The target is an acetyltransferase from Streptosporangiales.

Target sequence: MSPSPDVVVGAGDLAARYHAEIRHLYDEVFLRPPFLFQDGAAEAHEAELLRLRADATFTVAVGSAGARIAGFAYGHRLPVDHRWWGRFPTPLDEELTREWEGRTFAVVDLAVRPGLRRRGWATRLLGALLASRDEERAVLSVQPDATAAHALYLRTGWRLVGRKGPIPGTVPPYWDIYLRELPPPRR

Starting binder sequence: SEKESQMEAVKILKEAFAGFLEFLKEFKKENGGDEKKVEEHKVTFFNAAAEYAKENDLEFHYILLQ

Computed backbone of the complex, before any changes:
């Protein structure tokens, strides 16, 4: 699916251009209910975003509504040695959890300005982000109480594959994992 | 035990992050306007923190962000 005219997709340099707006919107969305978070989360997000911007596999989609961004979505290729598939109390099928280079893209964050929700932004941002990728599938994690996010993922082709946790030192200690198969790349 | 070792590593990581934030506050006071060096310190710290988390079978994304 081609991105809409008000959604742009790019790499770390695009995220650098929108860094301040992404930072502000992240805090507006995630550092309040229904999300749980820890002291220092804003500083941690900025440092992690700087790390992600430097990752050669990083991709970001940015949506604009007038002079301000409406939202963003970004991720990177899941490293083969990542512990993504650890800590499931109910074991998952080995065929599902096996990783190899290029298999899996991880959507790290998705946010839409609260006043612009329910207007299709999240769907368009995820669609544009994933349309740019050539991995076989995408994954994401979401806090159990983020009910609106769960509803979005279920209606946009993601399937719940399990609940991960408890994860040491995190708030919340359990996270729900979604997966979506991606179409093969066009020639 | 492995859980006790992992929780000790979590504690060390969070204490290091708190100390890093204090370091960064002082660095900004003494080096105001040098945003590139501030960014370099942030990336350097988080790369090291991510490596420490991996070595201790911890999931870095969840520990400092959420």

All structures and binding outcomes described here come from computational prediction, and none has been measured.

The first candidate makes the swap L21->P in helix 1 of the starting binder, the initial baseline, where the leucine lies against the target's E43. This is predicted to be damaging. The binder can no longer be placed reliably, probably because proline disrupts the helix as well as removing the leucine's contact.

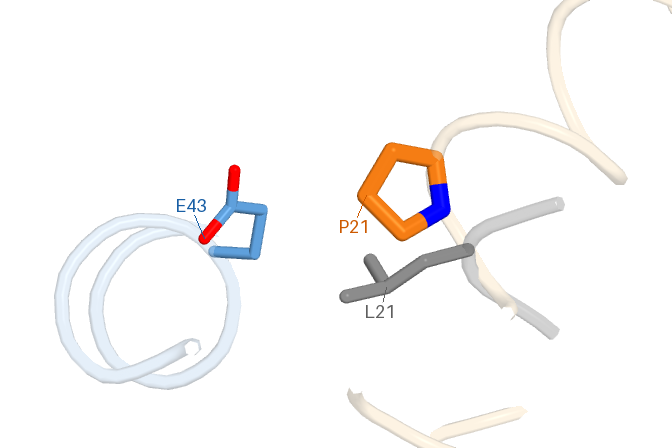
Binder swap L21->P near target E43, with the old side chain gray, the new one orange and target residues blue. In every panel, a dashed line is a polar contact in that particular model; only those that persist from model to model count as bonds in the text.

In L21->E/E39->P/E59->F, the original leucine touches target E43, E39 in helix 2 touches target L50, and loop residue E59 forms salt bridges with target R87 and K164. The combination is predicted to be severely damaging and yields no dependable pose. Neighboring negative charges, a proline within a helix and lost salt bridges could each contribute.

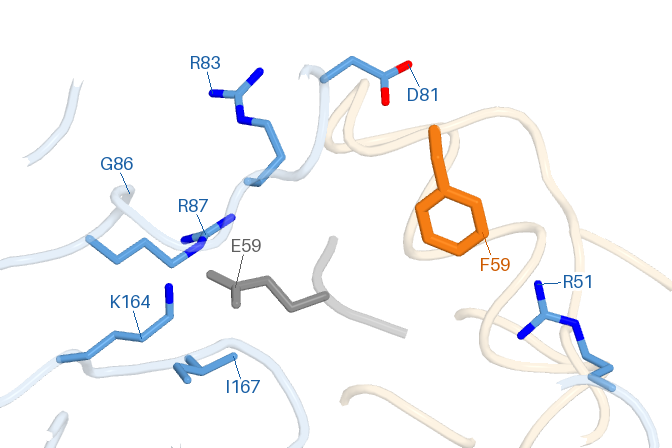
Binder swap E59->F, overlaid on the earlier pose, near target R83, R87, K164 and I167.

D57->N/Q66->R alters the binder's C-terminal loop. D57 pairs with target R83, while Q66 hydrogen-bonds to target Q38, Q143 and V171 and rests against W175. The pair is predicted to be advantageous and becomes the baseline. N57 holds R83 through a hydrogen bond, and R66 exchanges the Q143 and V171 bonds for one to the target's V108 backbone and a salt bridge with D109. That new charge pair may outweigh those lost at binder positions 57 and 59, although neither swap is tested alone.

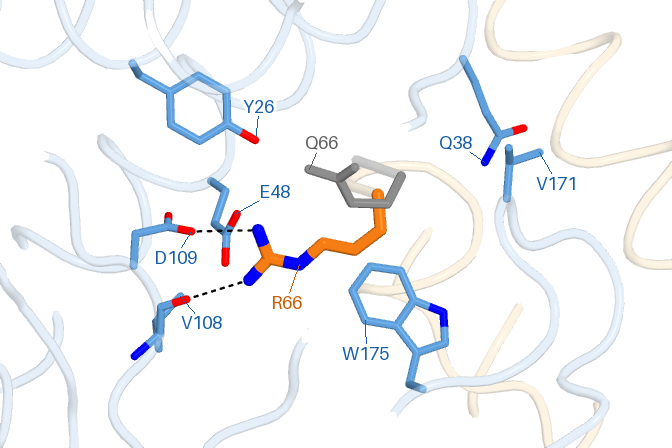
Binder swap Q66->R among target Q38, V108, D109, V171 and W175.

Next comes K14->N/N57->Y/F60->V. K14 in helix 1 hydrogen-bonds to target Q38 and the G169 backbone, N57 bonds to target R83 and R87, and F60 grazes target R51. The predicted effect is heavily damaging, with the binder's position left uncertain. Asparagine may be too short to reach lysine's partners, but the other swaps could also be responsible.

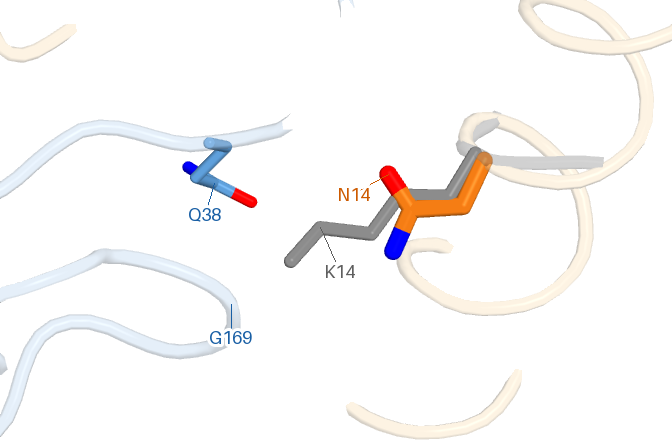
Binder swap K14->N, overlaid on the earlier pose, near target Q38 and G169.

K14->Q/K42->N/F46->Q replaces the same lysine and two residues of helix 2: K42, which pairs with target E46 and touches A47, and F46, which covers target A44 and A47. Together these are predicted to be very damaging, and no reliable complex emerges. Glutamine is plausibly a poor substitute for an aromatic ring over small, nonpolar alanines, though its effect cannot be separated from the loss of the lysines.

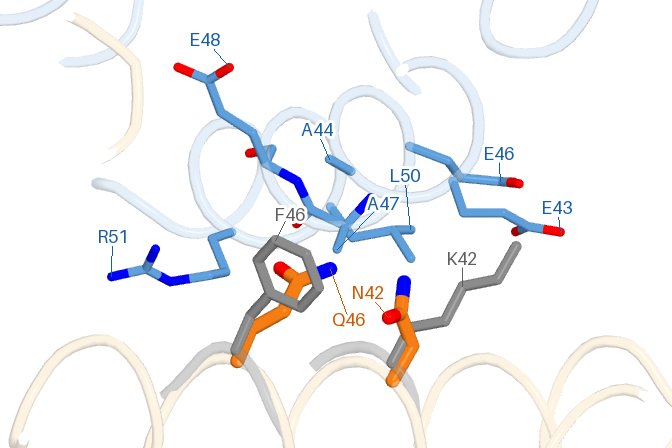
Binder swaps F46->Q and K42->N, overlaid on the earlier pose, near target A44, E46, A47 and L50.

The single swap K42->Q also removes the lysine paired with target E46. It is predicted to be advantageous and is carried forward. Q42 lies against target A47 and L50, and binder F46 gains contact with target E48. The salt bridge thus appears dispensable, perhaps because a neutral side chain settles more easily beside these nonpolar residues.

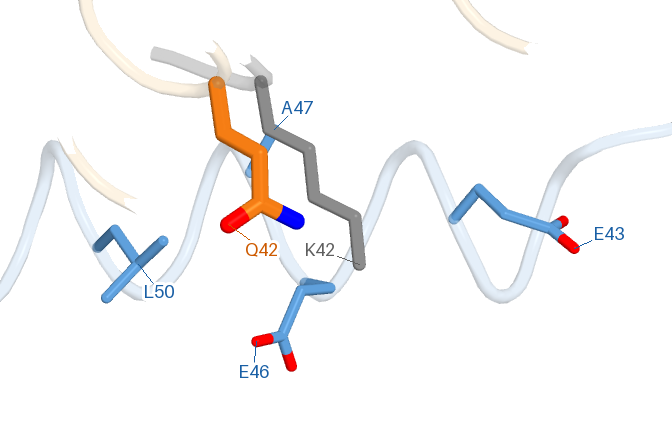
Binder swap K42->Q beside target E46, A47 and L50.

F60->I/L65->M changes two hydrophobic loop residues, F60 skimming target E48 and R51, and L65 resting on target A44 and E48. The prediction is that this is damaging. M65 keeps those contacts and adds target H45, while I60 only brushes R51. Elsewhere, binder E59 trades target R83 for K164 and binder V10 leaves target G169, so the cost may lie in a rearrangement beyond the swapped sites.

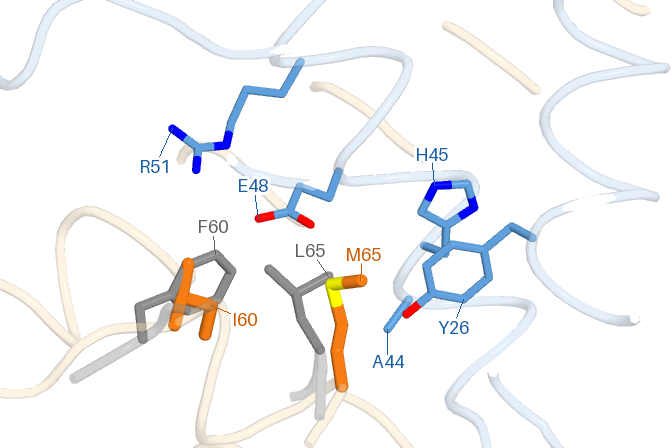
Binder swaps L65->M and F60->I near target A44, H45, E48 and R51.

In Q42->Y/R66->V, the glutamine touches target A47 and L50, and the arginine engages target Q38, V108, D109 and W175. This candidate is predicted to be strongly damaging. Y42 retains its neighbors and adds target E46, but V66 contacts only Q38 and G40, and helix 1 loses contacts through K14, V10 and F17. A short, branched residue may seat the binder's tail poorly, although the tyrosine could share the blame.

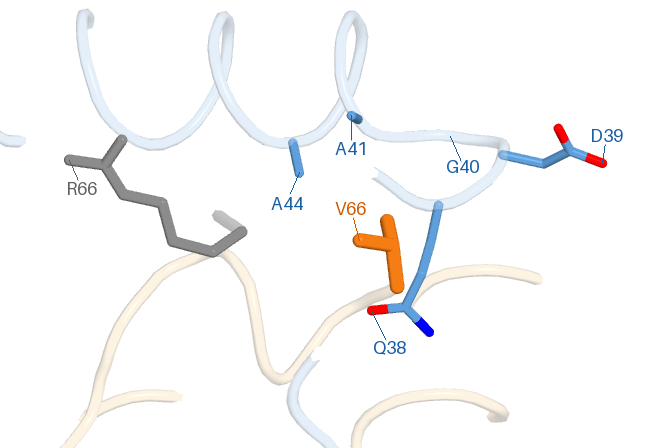
Binder swap R66->V near target Q38 and G40, with the old binder overlaid on the new pose.

N47->Q/E59->D/F60->Y involves N47, hydrogen-bonded to target R51; E59, paired with target R83 and R87; and F60, lightly touching target E48 and R51. These chemically conservative swaps are predicted to be highly damaging. Y60 now hydrogen-bonds to E48 and R51, while Q47 loses its bond, D59 loses the salt bridges, and binder F46 parts from E48 and R51. The tyrosine may draw those target residues away from their former partners.

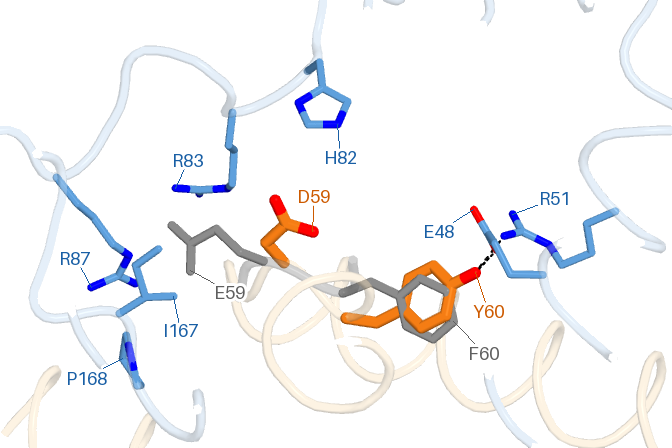
Binder swaps E59->D and F60->Y near target E48, R51, H82, R83 and R87.

F17->M/L58->K/R66->K replaces a helix 1 ring lying over target G40, E43 and A44, a leucine against target P168, and the arginine paired with target D109. The outcome is predicted to be severely damaging, without a trustworthy pose. Losing the flat ring and bringing a lysine near the target's R83 and R87 are both plausible causes.

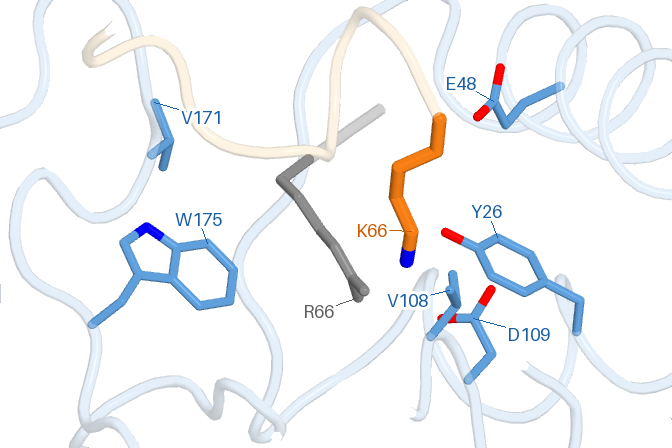
Binder swap R66->K, overlaid on the earlier pose, near target V108, D109 and W175.

In K3->E/E59->D/L64->F, K3 has no persistent target partner, E59 bridges target R83 and R87, and L64 grazes target A44. This set is predicted to be advantageous and becomes the baseline. Here D59 preserves the salt bridges, so aspartate can evidently serve in the right surroundings. E3 remains free, F64 brushes target Q38, A41 and A44, and binder L65 and R66 gain target H45 and F30, respectively. A better-seated tail may explain the gain, but no single swap can be credited.

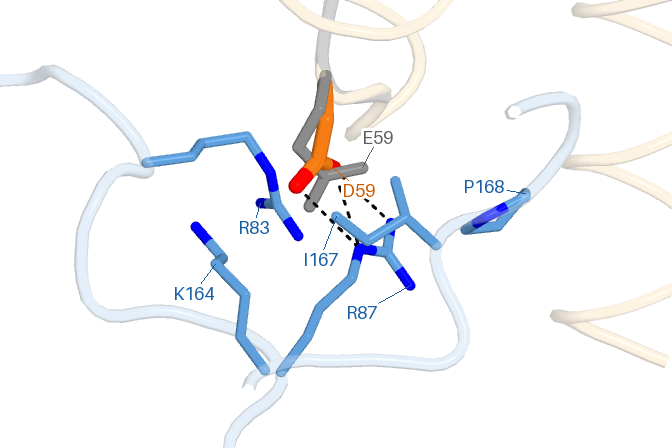
Binder swap E59->D near target R83, R87 and I167.

K14->Y/L58->M/F60->L exchanges the lysine bonded to target Q38 and G169, along with L58 and F60, which lightly touch target R83/R87 and E48/R51, respectively. It is predicted to be very damaging. Y14 keeps the hydrogen bonds, M58 skims R83 and L60 has no lasting partner, while binder V10 loses target P168 and binder F46 loses target E48. These modest changes do not clearly explain so large a decline.

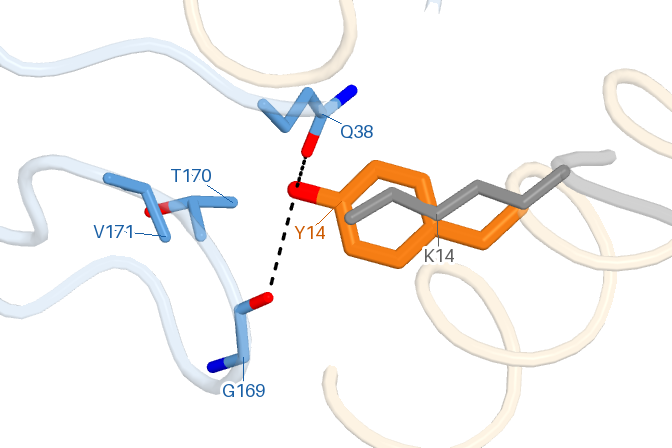
Binder swap K14->Y beside target Q38 and G169.

With E35->T/I63->L/R66->Q, the outgoing residues are E35, which makes no stable target contact; I63, whose backbone bonds to target Q38; and R66, which touches target F30 and pairs with D109. The candidate is predicted to be advantageous and replaces the baseline. T35 stays free, L63 adds contact with target G169, and Q66 keeps F30 without the salt bridge. Binder Y62 and F64 also fit against target K164 and A44, respectively, suggesting that closer packing along the loop compensates for the lost charge pair.

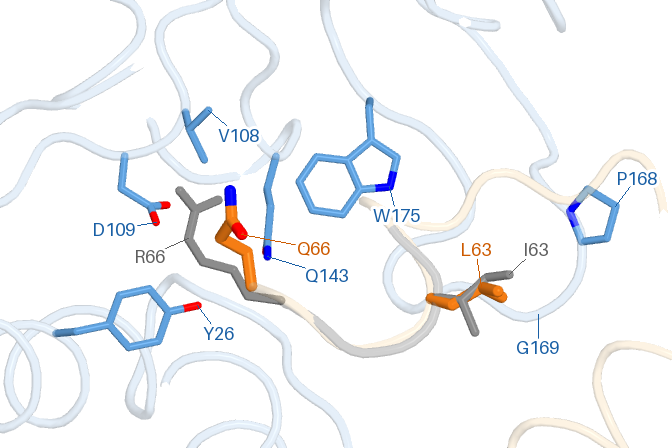
Binder swaps R66->Q and I63->L near target D109, G169 and W175.

E39->Y/F60->Y/Y62->M changes E39, against target L50; F60, at the edge of target E48 and R51; and Y62, which hydrogen-bonds to target S141 amid K164, I167, T170 and W175. A strongly damaging result is predicted. Y39 gains a bond to target H19 and Y60 makes only light contacts, but M62 retains just I167 and W175. Losing the tyrosine's ring and hydroxyl is a likely cause, though binder F46 also loses target E48 and R51.

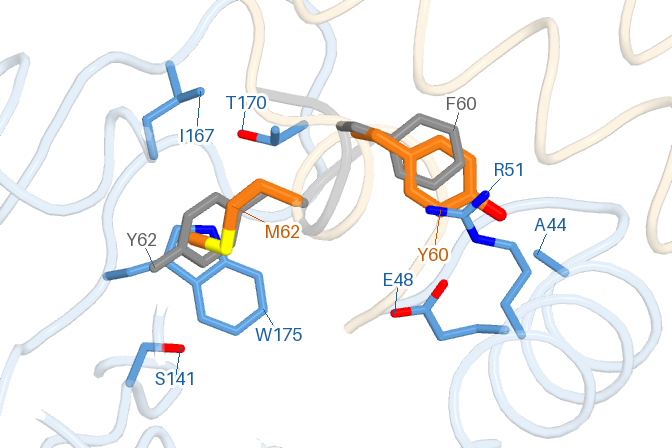
Binder swaps Y62->M and F60->Y near target E48, R51, S141, I167, T170 and W175.

A50->R/Y62->H/L63->P replaces a helix 2 alanine grazing target R51, the tyrosine bonded to target S141, and the leucine contacting target Q38 and G169. This is predicted to be heavily damaging. The pose shifts: H62 loses steady contact, P63 moves against target E48, and R50 pairs with E48 but approaches the like-charged R51. An emptied tyrosine site, a constrained loop and charge repulsion probably combine.

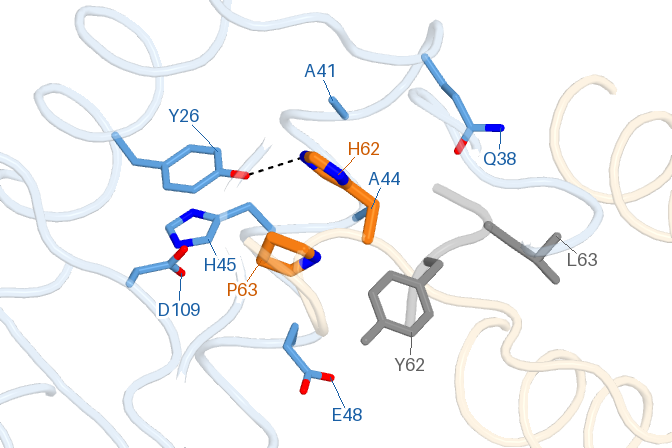
Binder swaps Y62->H and L63->P near target Q38, A44, H45 and E48, with the old binder overlaid on the new pose.

The best design overall is the baseline produced by E35->T/I63->L/R66->Q. It differs from the start by K3->E/E35->T/K42->Q/D57->N/E59->D/I63->L/L64->F, with position 66 back to glutamine. Its interface is modelled with confidence, and it is predicted to be a large improvement.

Final binder sequence: SEEESQMEAVKILKEAFAGFLEFLKEFKKENGGDTKKVEEHQVTFFNAAAEYAKENNLDFHYLFLQ

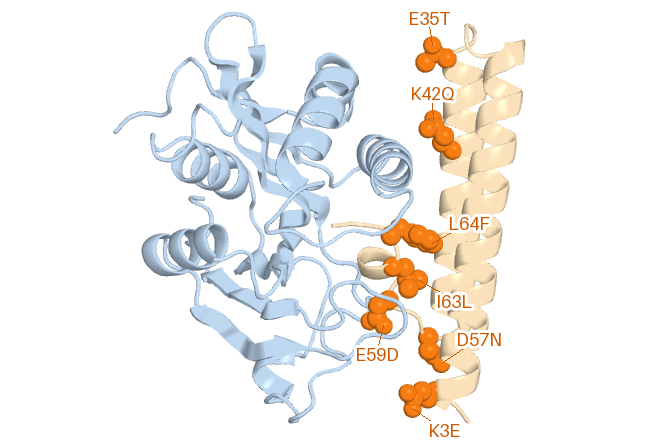
The final complex, with the target pale blue, the binder pale orange and side chains that differ from the start shown as orange spheres.

Against this target, the predictions favor a binder with hydrophobic F17, L21 and F46 along the target helix spanning G40 to R51, neutral Q42 beside target A47 and L50, and N47 bonded to target R51. They also favor binder M7 and V10 against target P168, with K14 reaching target Q38 and G169. In the binder's loop, the preferred arrangement is an acid at 59 facing target R83 and R87, tyrosine at 62 between target S141 and W175, hydrophobic residues at 63 to 65, and a long polar side chain at 66.

The predictions disfavor proline at binder position 21, as well as combinations that place proline at 39 or 63, put arginine next to target R51, or replace binder K14, F17, F46, F60 or Y62. Only L21->P and K42->Q are tested alone, so the other preferences remain inferences from grouped swaps and modelled contacts.